Fitting a nanobody to a helical face of an HPt domain

A lone phenylalanine sits among the leucines and charged side chains of one helical face of an HPt (histidine-containing phosphotransfer) domain protein from Thiothrix eikelboomii. That face is our target site, and the binder is a nanobody. Every structure and binding effect here is computed rather than measured, and may be mistaken.

The target sequence: MITNIEPMDGVNLEQGLRNTGDSVKVYTRLLANFFISCPDYHQQLQAAIQENKPEQIRRVIHKLYGVSELLGVELIARDCSFLLSNPQTQAENQLLMESKLSNLLLHLDRIYMQNQDKIQIWNKR

The starting nanobody: QVQLVETGGGLVQPGGSLRLSCTASGFTVRDNLMTWYRQAPGKQRELVAVILSGSGSTNYTDSVRGRFTISRDNTKNMVYLQMNSLKPEDTAVYYCNVPDDDSWGQGTQVTVSS

Structure prediction before any mutation:
């Protein structure tokens, strides 16, 4: 029985466990699946930005927020919460919103790269 | 507790230079998007410069591009704004900020006058 999870930067393990029913096995599998998906989220966001599709950008961020909030991935959830709370149509916010979106892309890469060992361990079961 | 303390402002002639410093506590500047804002008397606070987490890519509003440089020192947990070729229009109180937080310091006054 696995009862302990090592701390991870940007992840609130206690909240993620609580949100998913206090099962370490279930939580770590869901978390590994999320980490594996981060490059796909990055790719979707980057494509939508390049194609200037603000509705598609918002849809991807909304999905990402839901999963990251459930799993306690606060690094990602905070970026998403900020972006969803501030409409991109306001001109005075444009530089800030573009910069925050770029920062979310960097955080998706960081979460994926920093947790390769966890993906390998947790996804084998 | 997020705390931000700005220093380095002062009185300078047009064409002059100043370097502003921001000491951050309660969070790590490397892991956050960091910004400088300014507020001239009677005007709304406006974004001036940004520096991204991690790699530290930077961007600027058009009115300061080429004249101002944002940077950071991760070991001291500080952010800087190097301001060159200052103009009277740059006169304002300057603030550093973490956009995810509604905490603001007292700012530092920059006055550009002949």
């Amino acid at each position: 029985m696995i009862t302990n999870i090592e701390p991870m930067d940007g992840v609130n393990l206690e909240q993620g466990l609580r949100n998913t029913g206090d099962s370490v096995k279930v939580y770590t599998r869901l978390l590994a699946n999320f980490f594996i998906s981060c490059p796909d989220y990055h790719q979707q966001l980057q494509a939508a930005i390049q194609e200037n599709k603000p509705e598609q950008i918002r849809r991807v961020i909304h999905k990402l927020y839901g999963v990251s909030e459930l799993l306690g991935v606060e690094l990602i959830a905070r970026d998403c919460s900020f972006l969803l709370s501030n409409p991109q149509t306001q001109a005075e916010n444009q530089l800030l919103m573009e910069s925050k979106l770029s920062n979310l892309l960097l955080h998706l890469d960081r979460i994926y790269m920093q947790n390769q060992d966890k993906i390998q361990i947790w996804n084998k079961r | 507790q997020v705390q931000l303390v700005e220093t380095g402002g002062g009185l300078v002639q047009p064409g002059g230079s100043l370097r502003l410093s921001c000491t951050a506590s309660g969070f790590t500047v490397r892991d956050n998007l960091m910004t400088w804002y300014r507020q001239a008397p009677g005007k709304q606070r406006e974004l001036v410069a940004v520096i991204l987490s991690g790699s530290g890519s930077t961007n600027y509003t058009d009115s300061v591009r080429g004249r101002f440089t944002i940077s950071r020192d991760n070991t001291k947990n500080m952010v800087y704004l190097q301001m060159n070729s200052l103009k009277p229009e740059d006169t304002a109180v300057y603030y550093c900020n973490v956009p995810d937080d509604d905490s603001w310091g007292q700012g530092t006054q920059v006055t550009v006058s002949s």

Numbering runs sequentially along each chain, with no antibody scheme. Mutations are always in the binder, and each variant is built on and compared with the incumbent, the best design so far.

We begin with D100P in CDR3, where Asp100 forms a salt bridge with the target's Lys100 while sitting near its like-charged Asp79. Should the binder carry D100P, its predicted affinity will fall sharply. No reliable binding pose emerges. Proline removes the charge and constrains the backbone, and either could upset the loop.

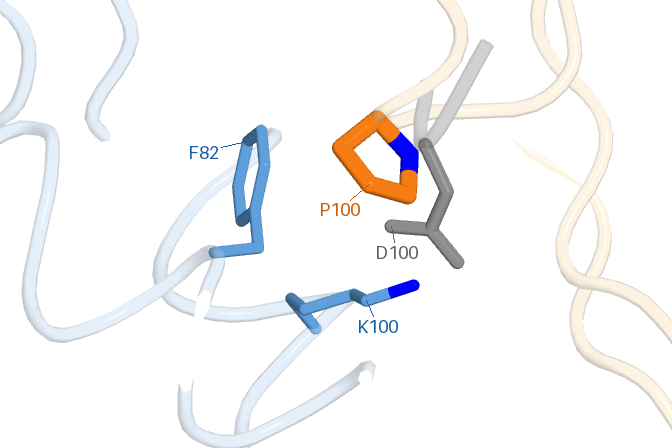
D100P near the target's Phe82 and Lys100, with the old side chain gray, the new one orange and target residues blue. In every panel, a dashed line is a polar contact in that particular model; a bond that most other predictions lack is treated as absent in the text.

L33V changes a CDR1 leucine that rests against the target's Ser99, Lys100 and Asn103. Provided L33V is present, the binder's hold is predicted to loosen greatly. The complex has no convincing arrangement, perhaps because the shorter valine cannot fill the same space.

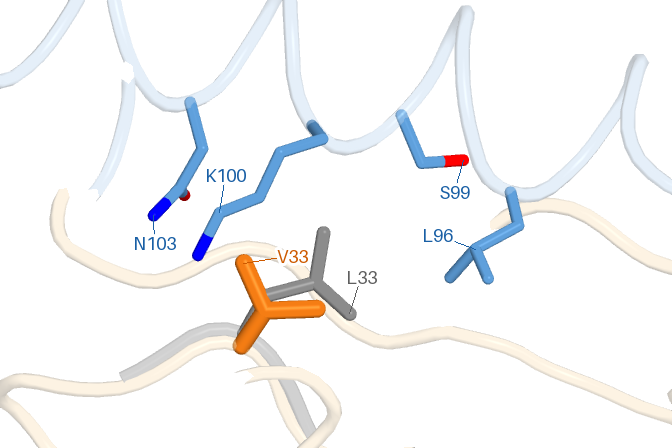
L33V laid onto the earlier pose, with the target's Leu96, Ser99, Lys100 and Asn103.

S57G alters a CDR2 serine with no steady contact to the target. If the binder is given S57G, it is expected to bind better, and this variant becomes the incumbent. Glycine makes no lasting contact either, so the explanation is not a direct one. Extra backbone freedom may help the loop settle.

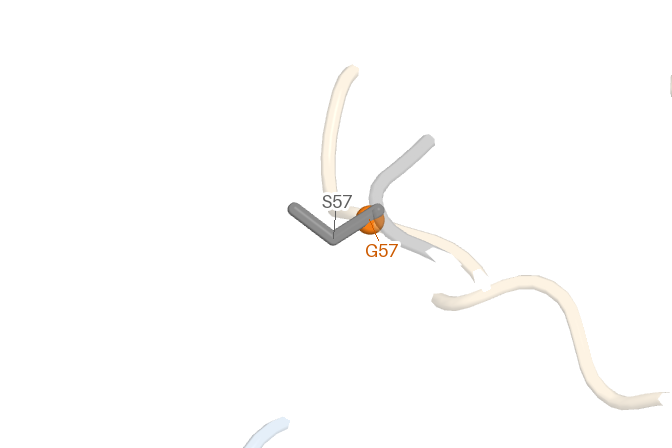
S57G, with no target residue close enough to draw.

D101Y replaces a CDR3 aspartate that, in the new incumbent, forms a salt bridge with the target's Arg78. Honestly, the D101Y mutant looks like a wash in the prediction, and it is not kept. Tyrosine only grazes Arg78, and the binder's Pro99 loses contact with the target's Leu96. This salt bridge seems dispensable.

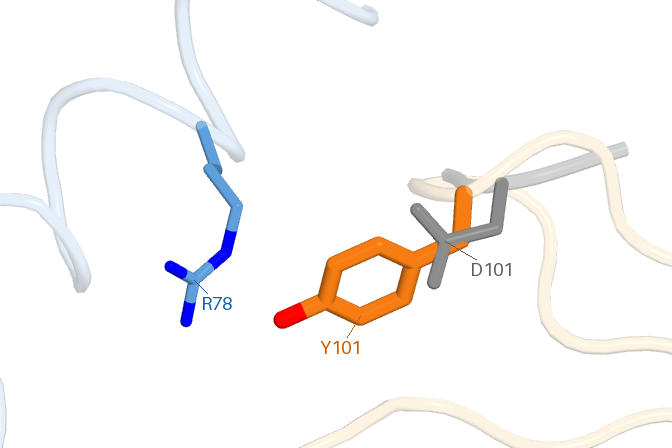
D101Y beside the target's Arg78.

L52F/D100P pairs two changes. Leu52 in CDR2 lies against the target's Ser99 and Leu106, while Asp100 pairs with the target's Lys100. Should the binder carry both, its modelled affinity will drop steeply. No dependable pose is found. D100P did as much by itself in the starting design, so we learn little about phenylalanine.

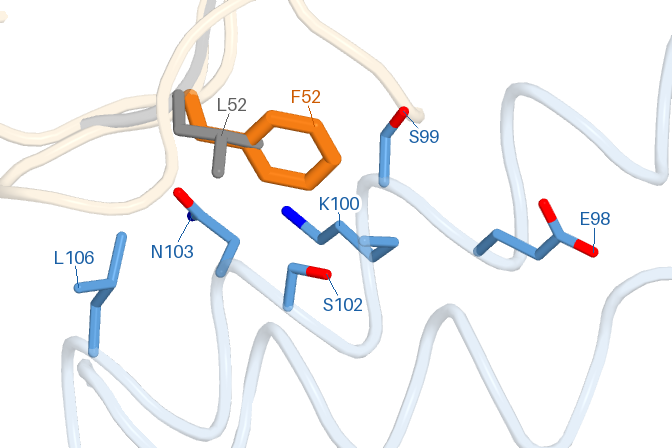
L52F laid onto the earlier pose, with target residues including Ser99, Asn103 and Leu106.

T35D puts a charge at the end of CDR1, where Thr35 just brushes the target's Leu96. Provided T35D is present, the computed hold will be far looser. The binder adopts a different pose, with Asp35 forming a salt bridge to the target's Arg58, outside the original site. A carboxylate probably sits poorly beside leucine, and the new pairing does not compensate.

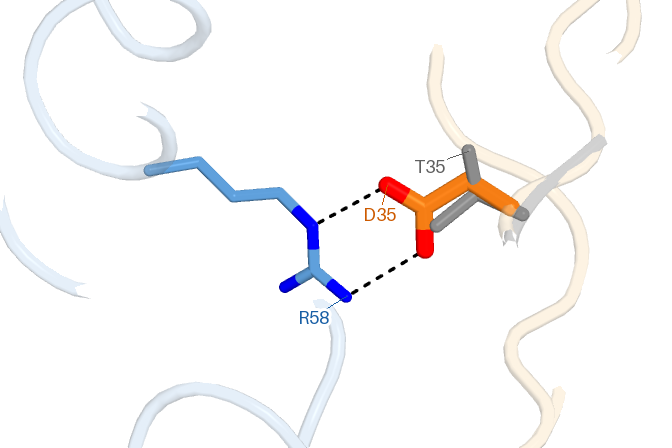
T35D and the target's Arg58, with the old binder laid onto the new pose.

D100P comes up again, now on the S57G background, where Asp100 still bridges to the target's Lys100. If the binder is given this mutation, it is predicted to bind far worse. Again there is no trustworthy pose, so the glycine in CDR2 offers no rescue.

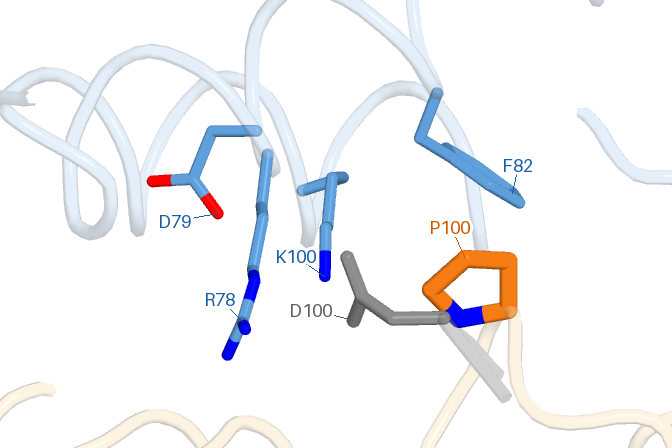
D100P among the target's Arg78, Asp79, Phe82 and Lys100.

V50L enlarges a CDR2 valine that sits against the target's Ser99. Honestly, the V50L mutant looks like a big step backward for predicted binding. It finds no credible fit. Both side chains are hydrophobic, so shape is the likely issue: leucine may reach too far for a snug spot.

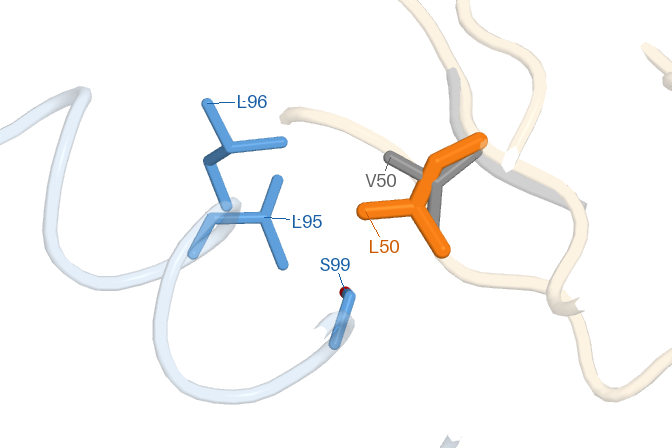
V50L laid onto the earlier pose, with the target's Leu95, Leu96 and Ser99.

S53T/D101E makes two conservative swaps. Ser53 in CDR2 hydrogen bonds to the target's Asn103, His107 and Arg110, and Asp101 pairs with its Arg78. Should the binder carry S53T/D101E, its predicted affinity will fall. Threonine keeps the bonds to Asn103 and His107 but not Arg110, glutamate hardly reaches Arg78, and the binder's Asp31 loses its salt bridge to Arg110. Since D101Y gave up Arg78 without evident cost, the Arg110 losses are suspect, though neither mutation is tested alone.

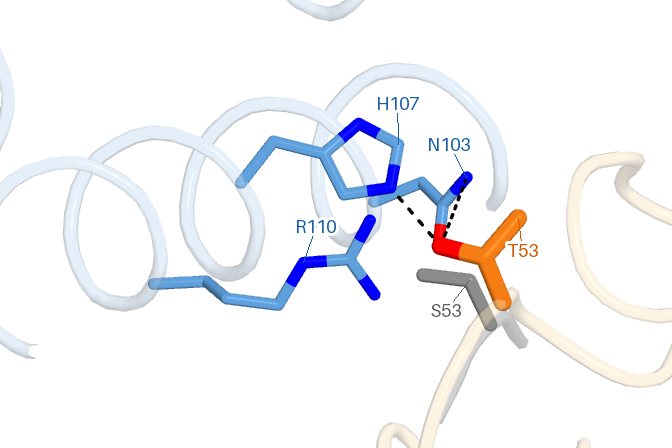
S53T with the target's Asn103, His107 and Arg110.

L33V returns on the S57G background, with Leu33 still against the target's Ser99, Lys100 and Asn103. Provided L33V is present, the modelled hold will loosen drastically. This time a pose emerges, but it has shifted, and valine touches Lys100 and Asn103 while missing Ser99. Both results suggest that leucine's reach matters.

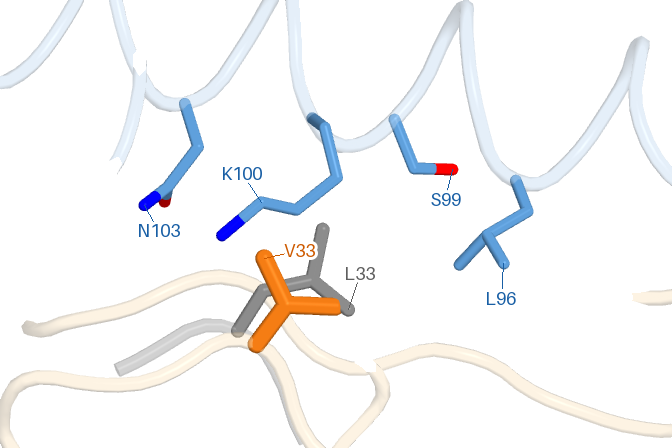
L33V with the target's Leu96, Ser99, Lys100 and Asn103.

L52Y/P99I changes Leu52, which contacts the target's Ser99 and Leu106, along with Pro99 in CDR3, which nestles against its Phe82 and Leu96. If the binder is given both, it is expected to bind much worse. No clear docking arrangement remains. Tyrosine may crowd the helix, or the loop may need proline's rigidity, and this variant cannot separate the two.

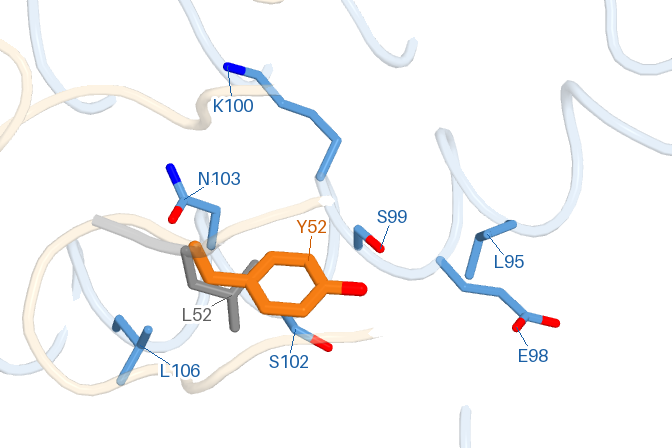
L52Y laid onto the earlier pose, with target residues including Ser99, Asn103 and Leu106.

N32H swaps a CDR1 asparagine that only skims the target's Arg78 and Asn103. Honestly, the N32H mutant looks like an improvement in the prediction, and it takes over as incumbent. Histidine both hydrogen bonds to Arg78 and lies against it. A flat ring that can accept a hydrogen bond plausibly suits arginine's flat, donor-rich tip.

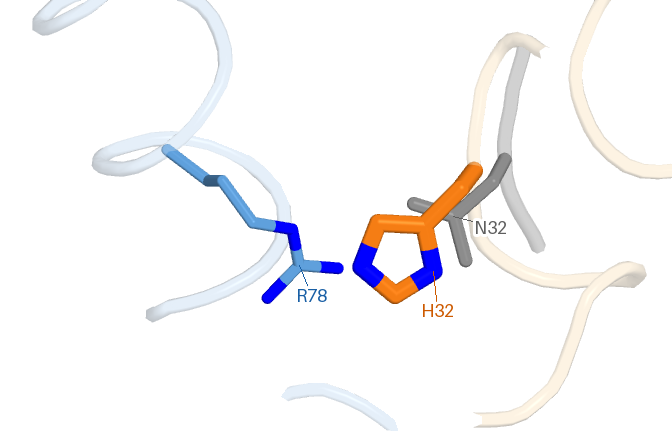
N32H beside the target's Arg78.

R30S removes a positive charge from CDR1, where Arg30 sits close to the target's equally positive Arg110. Should the binder carry R30S, its computed affinity will fall, so arginine stays. Serine scarcely touches Arg110, and the binder's Ser53 gains a hydrogen bond to the target's Asn103. Relieving repulsion and adding a bond would normally help, so the contacts do not explain this result.

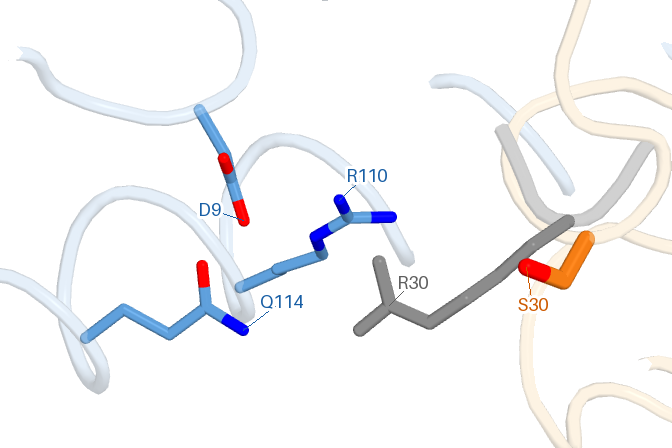
R30S with the target's Asp9, Arg110 and Gln114.

S55G/T58A trims two CDR2 residues, neither in steady contact with the target. Provided both are present, the predicted hold will tighten, making this the incumbent. The new residues also stay clear, but their neighbors adjust. The backbone of Gly54 gains a hydrogen bond to the target's Arg110, and Leu52 trades the target's Leu106 for Ser102. The loop probably seats better, though the credit belongs to the pair.

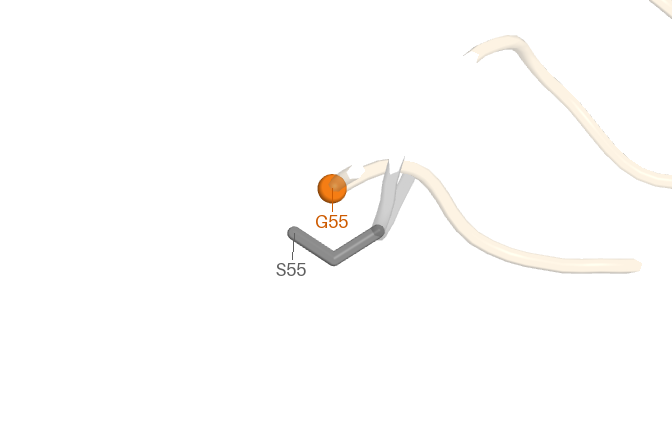
S55G, with no target residue near enough to show.

P99R places arginine where Pro99 meets the target's Phe82 and Leu96. If the binder is given P99R, it is predicted to bind far worse. The pose becomes uncertain. A long, charged side chain likely suits this greasy patch poorly, and losing proline's shape may matter too, as it may in L52Y/P99I.

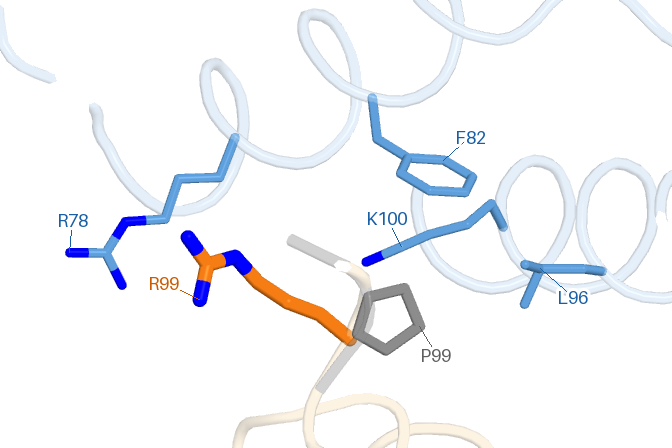
P99R among the target's Arg78, Phe82, Leu96 and Lys100.

D100N neutralizes Asp100, which now leans on the target's Arg78 as well as pairing with its Lys100 near Asp79. Honestly, the D100N mutant looks like a long step backward in predicted affinity. Asparagine bonds to the Arg78 backbone and touches Phe82, but the salt bridge is gone. The binder's Asp31 loses its contacts with Leu75 and Arg78, and Ser53 gains a bond to Asn103 while losing one to Arg110. Asparagine nearly matches aspartate in size, so this and D100P point to the charge as important.

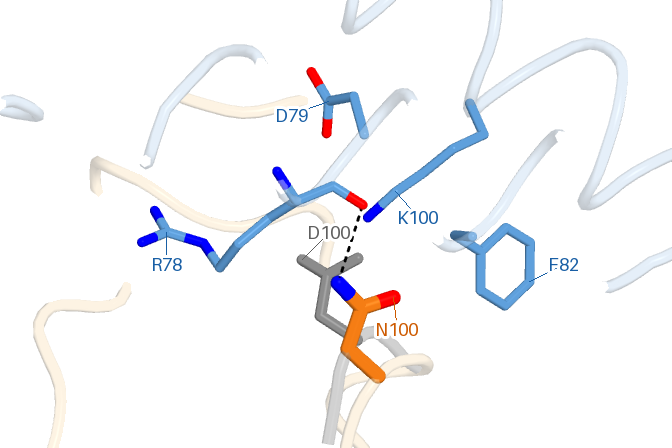
D100N among the target's Arg78, Asp79, Phe82 and Lys100.

The best design overall carries N32H/S55G/S57G/T58A. It is predicted to bind far better than the starting nanobody, with a confidently modelled interface.

Its sequence: QVQLVETGGGLVQPGGSLRLSCTASGFTVRDHLMTWYRQAPGKQRELVAVILSGGGGANYTDSVRGRFTISRDNTKNMVYLQMNSLKPEDTAVYYCNVPDDDSWGQGTQVTVSS

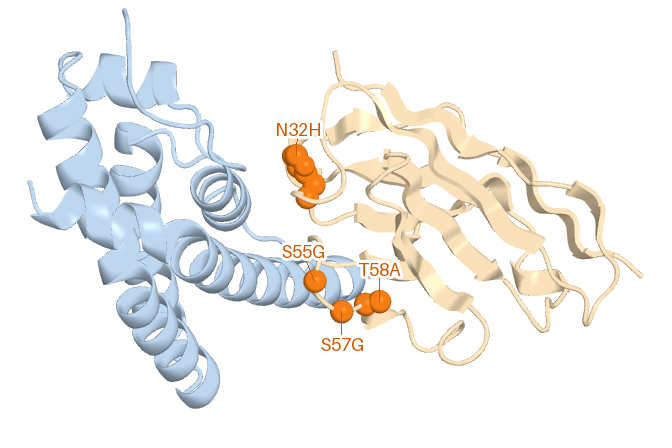
The final complex, with the target pale blue, the binder pale orange and side chains that differ from the start as orange spheres.

So what does this target want? The predictions favor a closely fitted nonpolar center. That means the binder's Leu33 against the target's Ser99, Lys100 and Asn103, a compact Val50 against Ser99, and Pro99 against Phe82 and Leu96. Leu52 also lines the helix, though aromatic replacements were tried only alongside other mutations. The framework's Leu47 covers the target's Leu95 and Leu96, but was never varied.

Around that center, the predictions favor partners for the target's positive charges: Asp100 for its Lys100, His32 for Arg78, and Asp31, Ser53 and the Gly54 backbone for Arg110. Ser53 also bonds to Asn103 and His107. Small residues at binder positions 55, 57 and 58 appear to help indirectly, while position 101 tolerates tyrosine.

They disfavor shortening Leu33, enlarging Val50, putting aspartate at 35 or arginine at 99, and removing the charge from Asp100. They also caution against tidying away like charges on sight, since the tested replacements for Arg30 and Asp100 all lower predicted binding.